Designing a minibinder against a Fusobacteriaceae acyl-CoA thioester hydrolase

The target is a YbgC/YbaW family acyl-CoA thioester hydrolase from Fusobacteriaceae.

Target sequence: MFSVNYKVTISDINYGGHMGNERALLLFQQSRIELFKSLGVTEINVGDNVGTIQKDAHVYYKGEVYLGDELTIIIKNIDIKKASLNFIYSVEKSEGGVVLEGSTIIVAFDYGKKKVVRFSQEFLNELEKIFL

Starting binder sequence: DLLSKYVKSLDIRPKGDEVYVTLIDVNGKKQKVTFPKGEVEVIAFPDKNGDTVYLRIEYKDGKYVARIQ

Predicted starting complex, target first:
Amino acid sequence: MFSVNYKVTISDINYGGHMGNERALLLFQQSRIELFKSLGVTEINVGDNVGTIQKDAHVYYKGEVYLGDELTIIIKNIDIKKASLNFIYSVEKSEGGVVLEGSTIIVAFDYGKKKVVRFSQEFLNELEKIFL
Amino acid sequence: DLLSKYVKSLDIRPKGDEVYVTLIDVNGKKQKVTFPKGEVEVIAFPDKNGDTVYLRIEYKDGKYVARIQ
């Protein structure tokens, strides 16, 4: 698994005084950004100038999140394919309790040619060092 | 030792089908992470400057070992 700490700030809080529902996708993205950074790559270039796009997302809201909450964003698993990655997430409060669950499908994409491509084998091998 | 630069305390306890980790970073902040036995765990956490550091925990030579990645 890959785990990221995140402290909730005022930018995450909607008018109702809790984290906005749209912030779930940003928390998931933050965990991907950190994972890719740990591998020396970015979402716009995961190796050999291969970019990424998000094909879909699923979010399940399990609990409320408030200003100053400490979260652990967890990539529990990645379903690894040649041209797509299905990320499985959990988000927990540091004092305990799951507040979000979900998934995103991320697709290898050539931005210049505007088409789906394959990930490099080197990038896939690096992911498999964490997500067996 | 690179671990002592970023980590004040690290406890790794395999129990049943899970591994329980308690991390206290150099800022005194505690994190608890549980991961499935036989898997790798990577924990991203801040150093004294707020820069991200990665702790890798894996099974090697009959025990769980940790290193800064």

Every structure and every verdict on binding here comes from computation rather than measurement.

Candidate 1. Do K29→Q, V42→N and Y54→N give the binder better predicted affinity than the starting design has? Result: No, far poorer predicted affinity. Originally, binder K29 forms a salt bridge with target E70, V42 rests against target F2 and I130, and Y54 meets target F2 and S38 while hydrogen-bonding to E34. The candidate cannot be placed reliably on the target. Polar amides probably suit the hydrophobic patch around target F2 poorly, but no substitution is isolated. The start remains the working design.

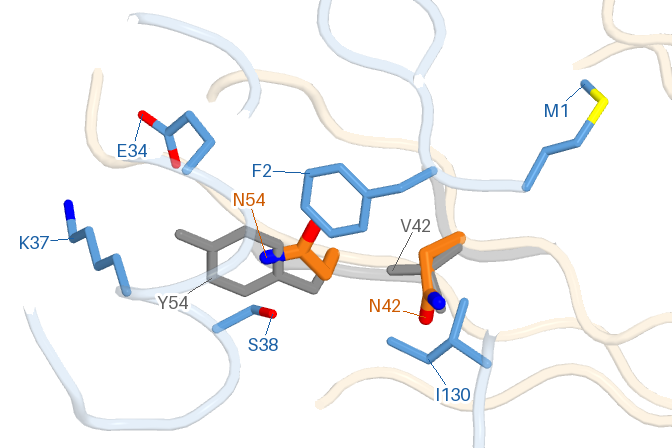
V42→N and Y54→N laid onto the earlier pose, with old side chains gray, new ones orange, and target residues, including F2, E34 and I130, blue. These views use one predicted model apiece and draw its polar contacts as dashes; a bond that most other predictions lack is treated as absent in the text.

Candidate 2. What is the net effect on binding when the working design takes F35→K? Result: A predicted net loss. Binder F35, on strand 3, lies against target M1, and with lysine there is no dependable model of the complex. A charged tip is probably a poor partner for the nonpolar methionine side chain.

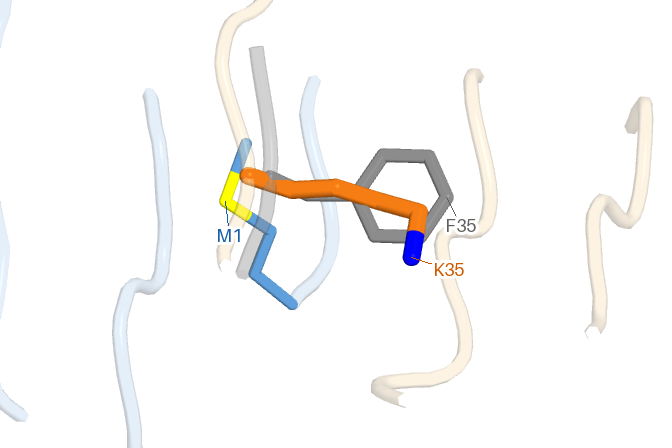
F35→K beside target M1.

Candidate 3. Does E41→L weaken binding? Result: No, it is predicted to strengthen it. On binder strand 4, E41 contacts target M1 and hydrogen-bonds to target S3. Leucine gives up the hydrogen bond but keeps the M1 contact, suggesting that a nonpolar neighbor for the methionine is worth more here. Binder A44 also gains contact with target E34, while binder P36 leaves M1. The substitution is carried forward.

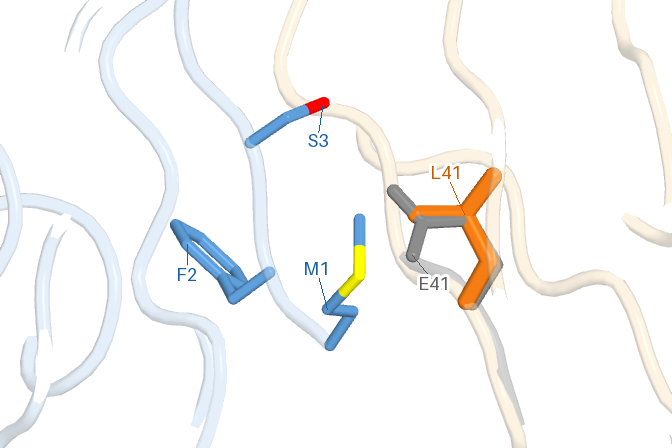
E41→L beside target M1, F2 and S3.

Candidate 4. Could you tell me whether K29→R, F35→M and V40→I improve affinity for the target? Result: Yes, predicted affinity improves. Binder position 29 trades a glancing contact with target E70 for one with N5. M35 still lies against target M1, and I40 keeps the backbone hydrogen bond to M1 but loses target I130. Along strand 3, binder K30 gains a backbone hydrogen bond to target S94, and binder Q31 now hydrogen-bonds to target S3 and touches V4. Closer engagement of this strand may explain the gain, though no single substitution can take the credit. All three are kept.

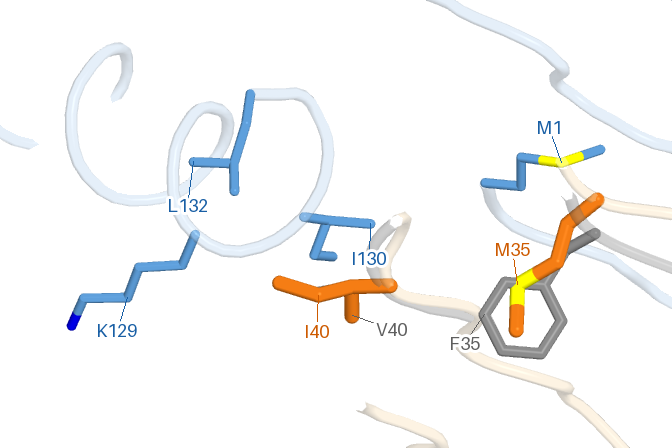
V40→I and F35→M with target M1, K129, I130 and L132.

Candidate 5. Do M35→L, V42→F and Y54→F give better affinity than the working design has? Result: No, much poorer predicted affinity. Binder L35 and F42 keep their predecessors' partners, but F54, on strand 5, lacks the hydroxyl that bonded to target E34. Binder A44 also loses target V4 and E34, and R56 loses its hydrogen bond to the target K129 backbone. New strand 3 contacts with target T72 and S94 apparently do not compensate. The missing hydroxyl and extra bulk at position 42 are both plausible causes.

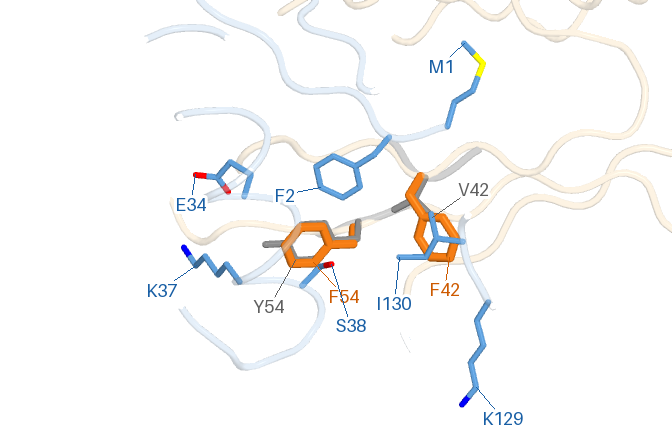
V42→F and Y54→F among target residues including F2, E34, S38 and I130.

Candidate 6. What is the net effect on binding of D1→S? Result: A net loss in computed binding. This binder residue sits in a loop at the start of the chain and has no lasting target contact as either aspartate or serine. The contacts do not explain the loss.

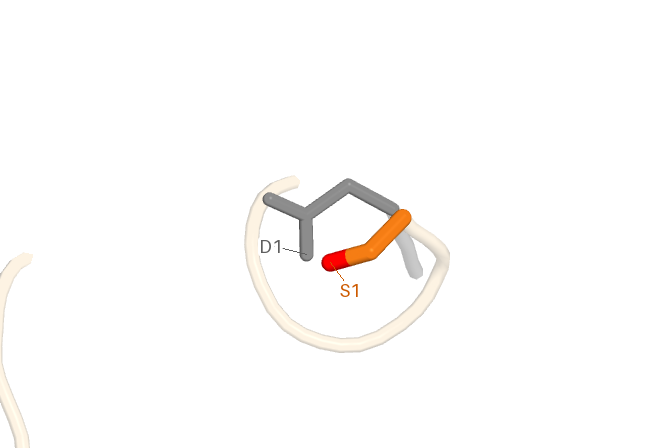
D1→S, with no target residue close enough to be drawn.

Candidate 7. Do D1→S and T34→I together weaken binding? Result: Yes, predicted binding is far weaker. Binder position 1 still has no regular partner, and position 34, on strand 3, only grazes target M1 before and after. The loss exceeds that of D1→S alone, which suggests that T34→I adds a cost the contacts do not reveal.

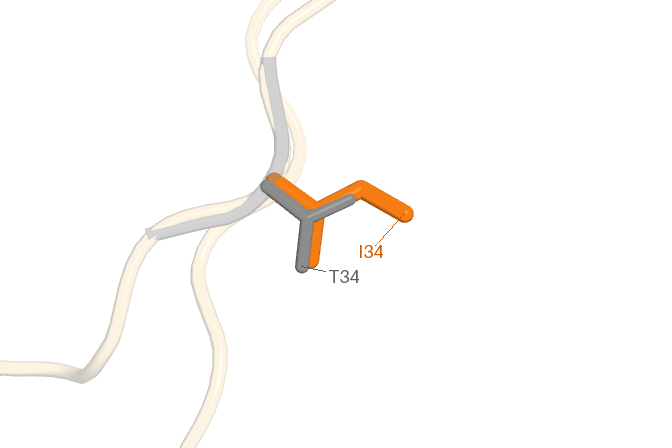
T34→I, with no target residue near enough to show.

Candidate 8. Would you say that I43→N improves affinity? Result: No, predicted affinity drops sharply. Binder I43, on strand 4, only brushes target S3, whereas asparagine hydrogen-bonds to it. Binder T52 gains contact with target E34, but binder Q31 loses both its own bond to S3 and its contact with target V4, and binder K30 lets go of target S94. The asparagine may compete with Q31 and loosen strand 3, so that a new hydrogen bond costs more than it brings.

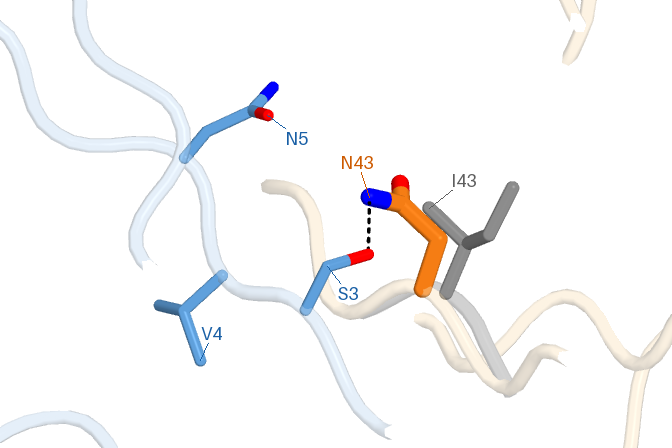
I43→N beside target S3, V4 and N5.

Candidate 9. Do T34→I and Y59→E give the binder better affinity than the working design has? Result: No, far poorer modelled affinity. Binder position 34 again just skims target M1, and position 59, on strand 5, has no consistent target contact either way. The contacts offer no explanation, though an effect on the binder's own fold is possible.

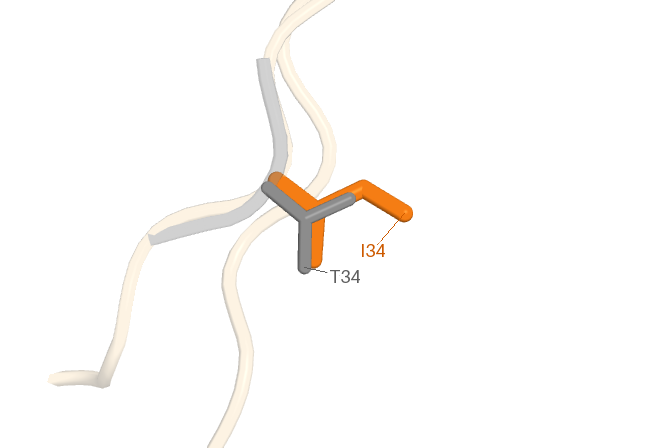
T34→I on the binder, with no target residue in drawing range.

Candidate 10. What is the net effect of altering the working design with M35→R and V42→S? Result: A large net loss in predicted binding. Binder M35 had covered target M1, and V42 had nestled against target F2 and I130 while pairing with the backbone of M1 and S3. No trustworthy bound arrangement emerges for the candidate. Charged or polar groups on these nonpolar surfaces are the likely trouble, although the two effects cannot be separated.

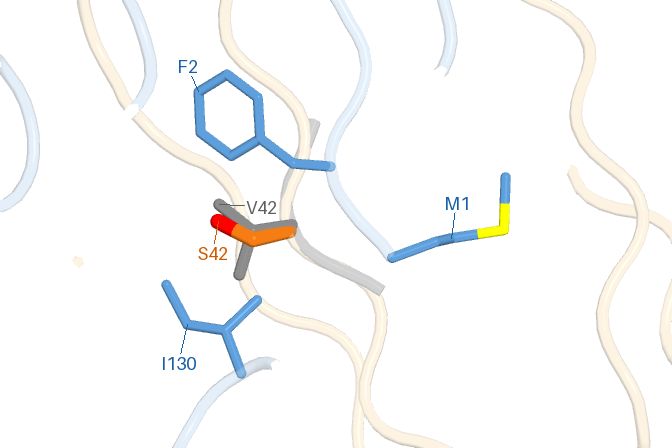
V42→S with target M1, F2 and I130.

Candidate 11. Do I40→F and T52→Y weaken binding? Result: No, they strengthen it in the prediction. Binder F40 keeps the backbone bond to target M1, and its ring reaches target I130 and L132. On strand 5, T52 had hardly met target E34 and K37, whereas Y52 settles against target V4 and E34. Binder E39 gains target L132, and A44 loses target E34. The larger rings plausibly bury more surface, though their separate shares are unknown. Both join the working design.

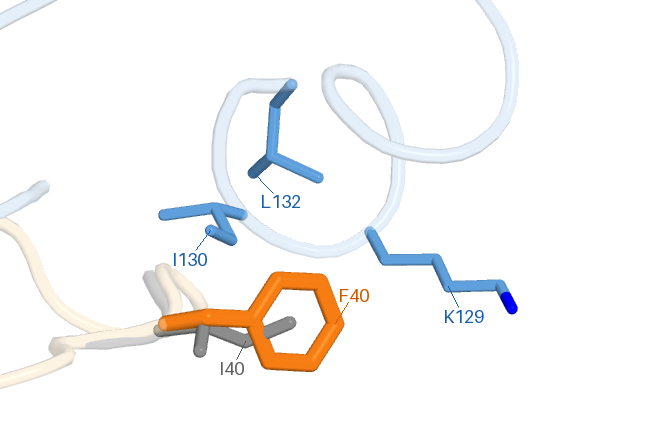
I40→F beside target K129, I130 and L132.

Candidate 12. Can you tell whether Q31→H improves affinity? Result: No, computed affinity falls steeply. Binder Q31 hydrogen-bonds to target S3 and fits against V4, N5 and T72. With histidine, the binder's placement becomes uncertain. The shorter, stiffer side chain probably cannot reproduce glutamine's reach and bonding geometry.

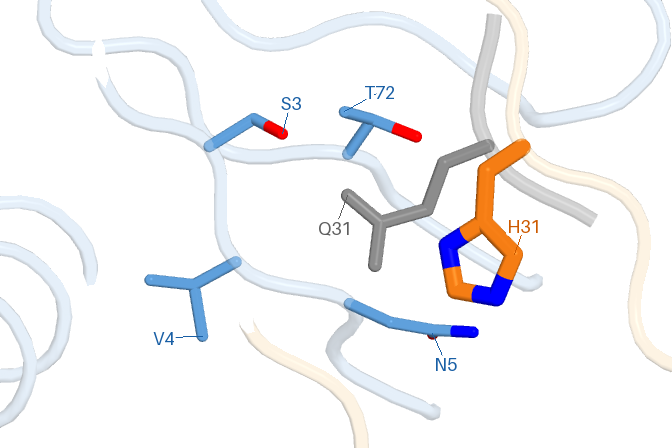
Q31→H with target S3, V4, N5 and T72.

Candidate 13. Do Q31→E, Y52→W and R56→D give better affinity than the working design has? Result: No, expected affinity is far poorer. Beforehand, binder Q31 bonds to target S3, Y52 covers target V4 and E34, and R56 bonds to the target K129 backbone. The candidate has no reliable pose. Carboxylates cannot donate hydrogen bonds as glutamine and arginine do, and tryptophan may be too large, but any of the three could be responsible.

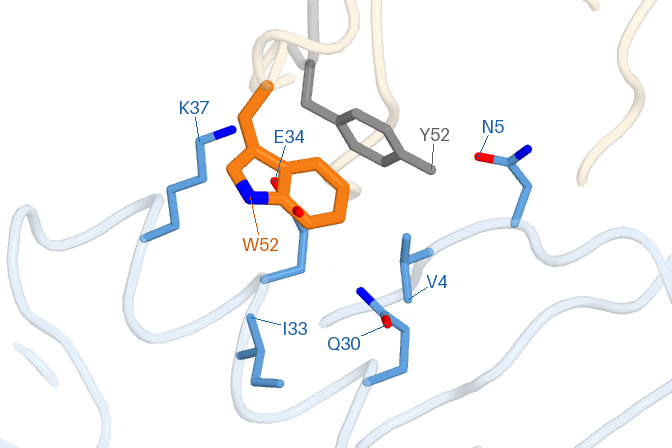
Y52→W laid onto the earlier pose, near target residues including V4, N5, E34 and K37.

Candidate 14. What net effect do M35→L and G38→V have on binding? Result: A large predicted net loss. Binder L35 still meets target M1, while loop position 38 loses its faint contact with target L132. Binder E39 and F40 also leave L132, and V33 leaves target I74, although new hydrogen bonds form to the target backbone at N5 and S38. Valine may restrict a loop shape that glycine allows, but leucine could also contribute.

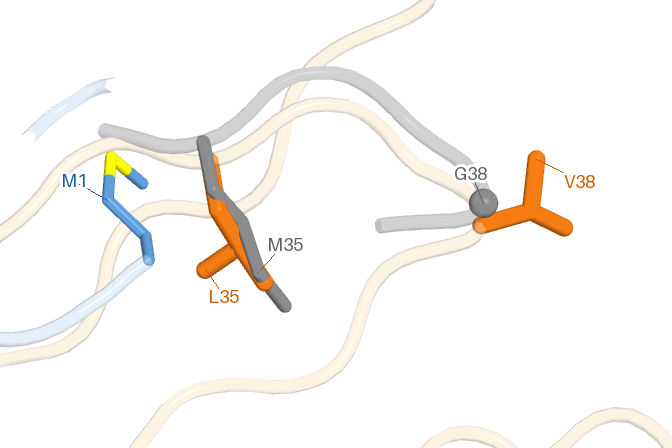
M35→L and G38→V with target M1.

Candidate 15. Do E39→Q and Y52→G weaken binding? Result: Yes, greatly, according to the prediction. Binder loop residue 39 shifts from target L132 to M1. G52 has no ring to lay against target V4 and E34, and only skims E34 and K37. Binder V33 moves from target I74 to M1 and A44 regains target E34, but Q31 loses target T72 and F40 loses target L132. Lost packing is a likely cause, with neither substitution tested alone.

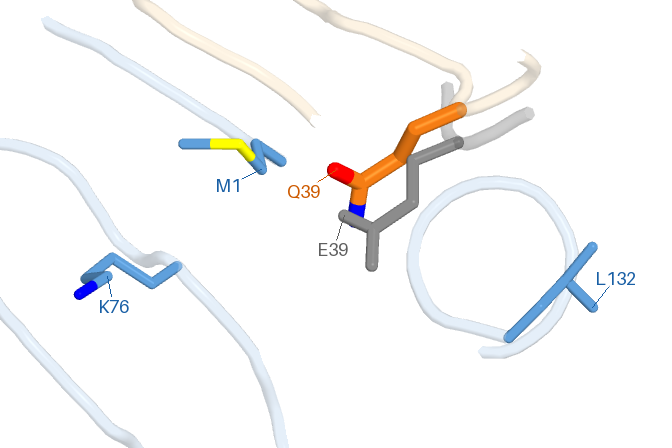
E39→Q with target M1, K76 and L132.

Candidate 16. Could you say whether K32→W, V42→L and R56→Q improve affinity? Result: No, predicted affinity drops. On binder strand 3, K32 scarcely reaches the target, whereas W32 makes a backbone hydrogen bond to target T72 and lies against S94, E95 and G96. Binder L42 keeps valine's partners, but Q56 loses the bond to target K129. Binder E39 and F40 also leave target L132, and Y54 leaves target F2. These losses seem to outweigh the added contacts, which include hydrogen bonds to target V4 and N5.

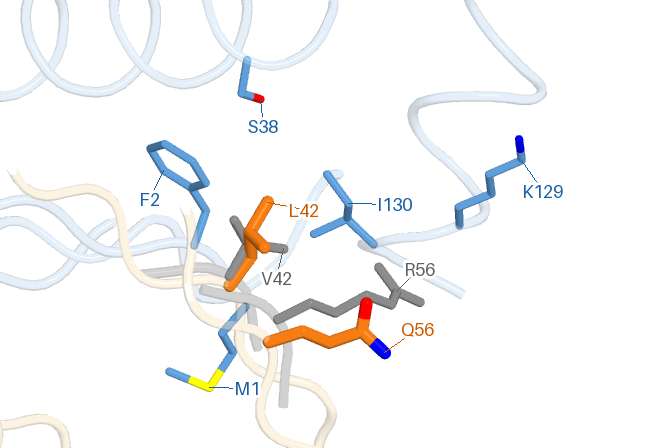
V42→L and R56→Q among target residues including F2, K129 and I130.

The best design overall is candidate 11, which is predicted to bind far better than the start. Relative to the start, it carries K29→R, F35→M, V40→F, E41→L and T52→Y.

Final binder sequence: DLLSKYVKSLDIRPKGDEVYVTLIDVNGRKQKVTMPKGEFLVIAFPDKNGDYVYLRIEYKDGKYVARIQ

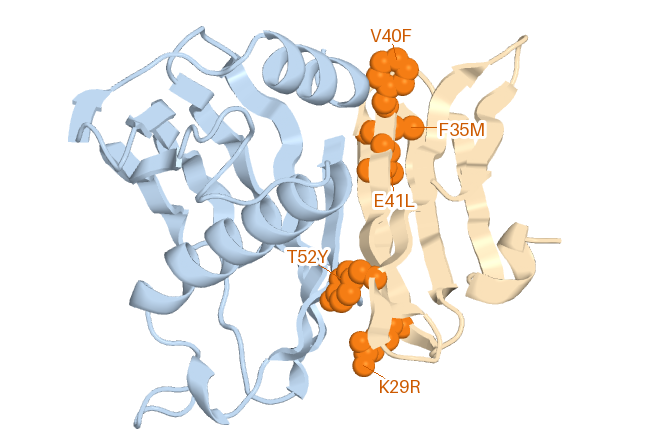
The whole final complex, with the target pale blue, the binder pale orange, and side chains that differ from the start as orange spheres.

The predictions favor a binder whose strand 4 pairs backbone to backbone with target M1 and S3 through positions 40, 42 and 44, surrounded by nonpolar side chains. Binder M35 and L41 cover target M1, an aromatic ring at 40 reaches target I130 and L132, and a compact valine at 42 fits target F2 and I130. On strand 5, the favored design has tyrosines at 52 and 54 against target E34, the latter hydrogen-bonding to it. It also keeps two long hydrogen-bond donors, Q31 for target S3 and R56 for the target K129 backbone.

Single substitutions in the binder argue against lysine at 35, histidine at 31, asparagine at 43 and, for no evident reason, serine at 1. Less directly, grouped substitutions argue against replacing V42, Y54, R56 or G38, removing the ring at 52, or putting isoleucine at 34. The predictions tend to favor new contacts that leave the existing hold on target S3, F2 and L132 largely intact.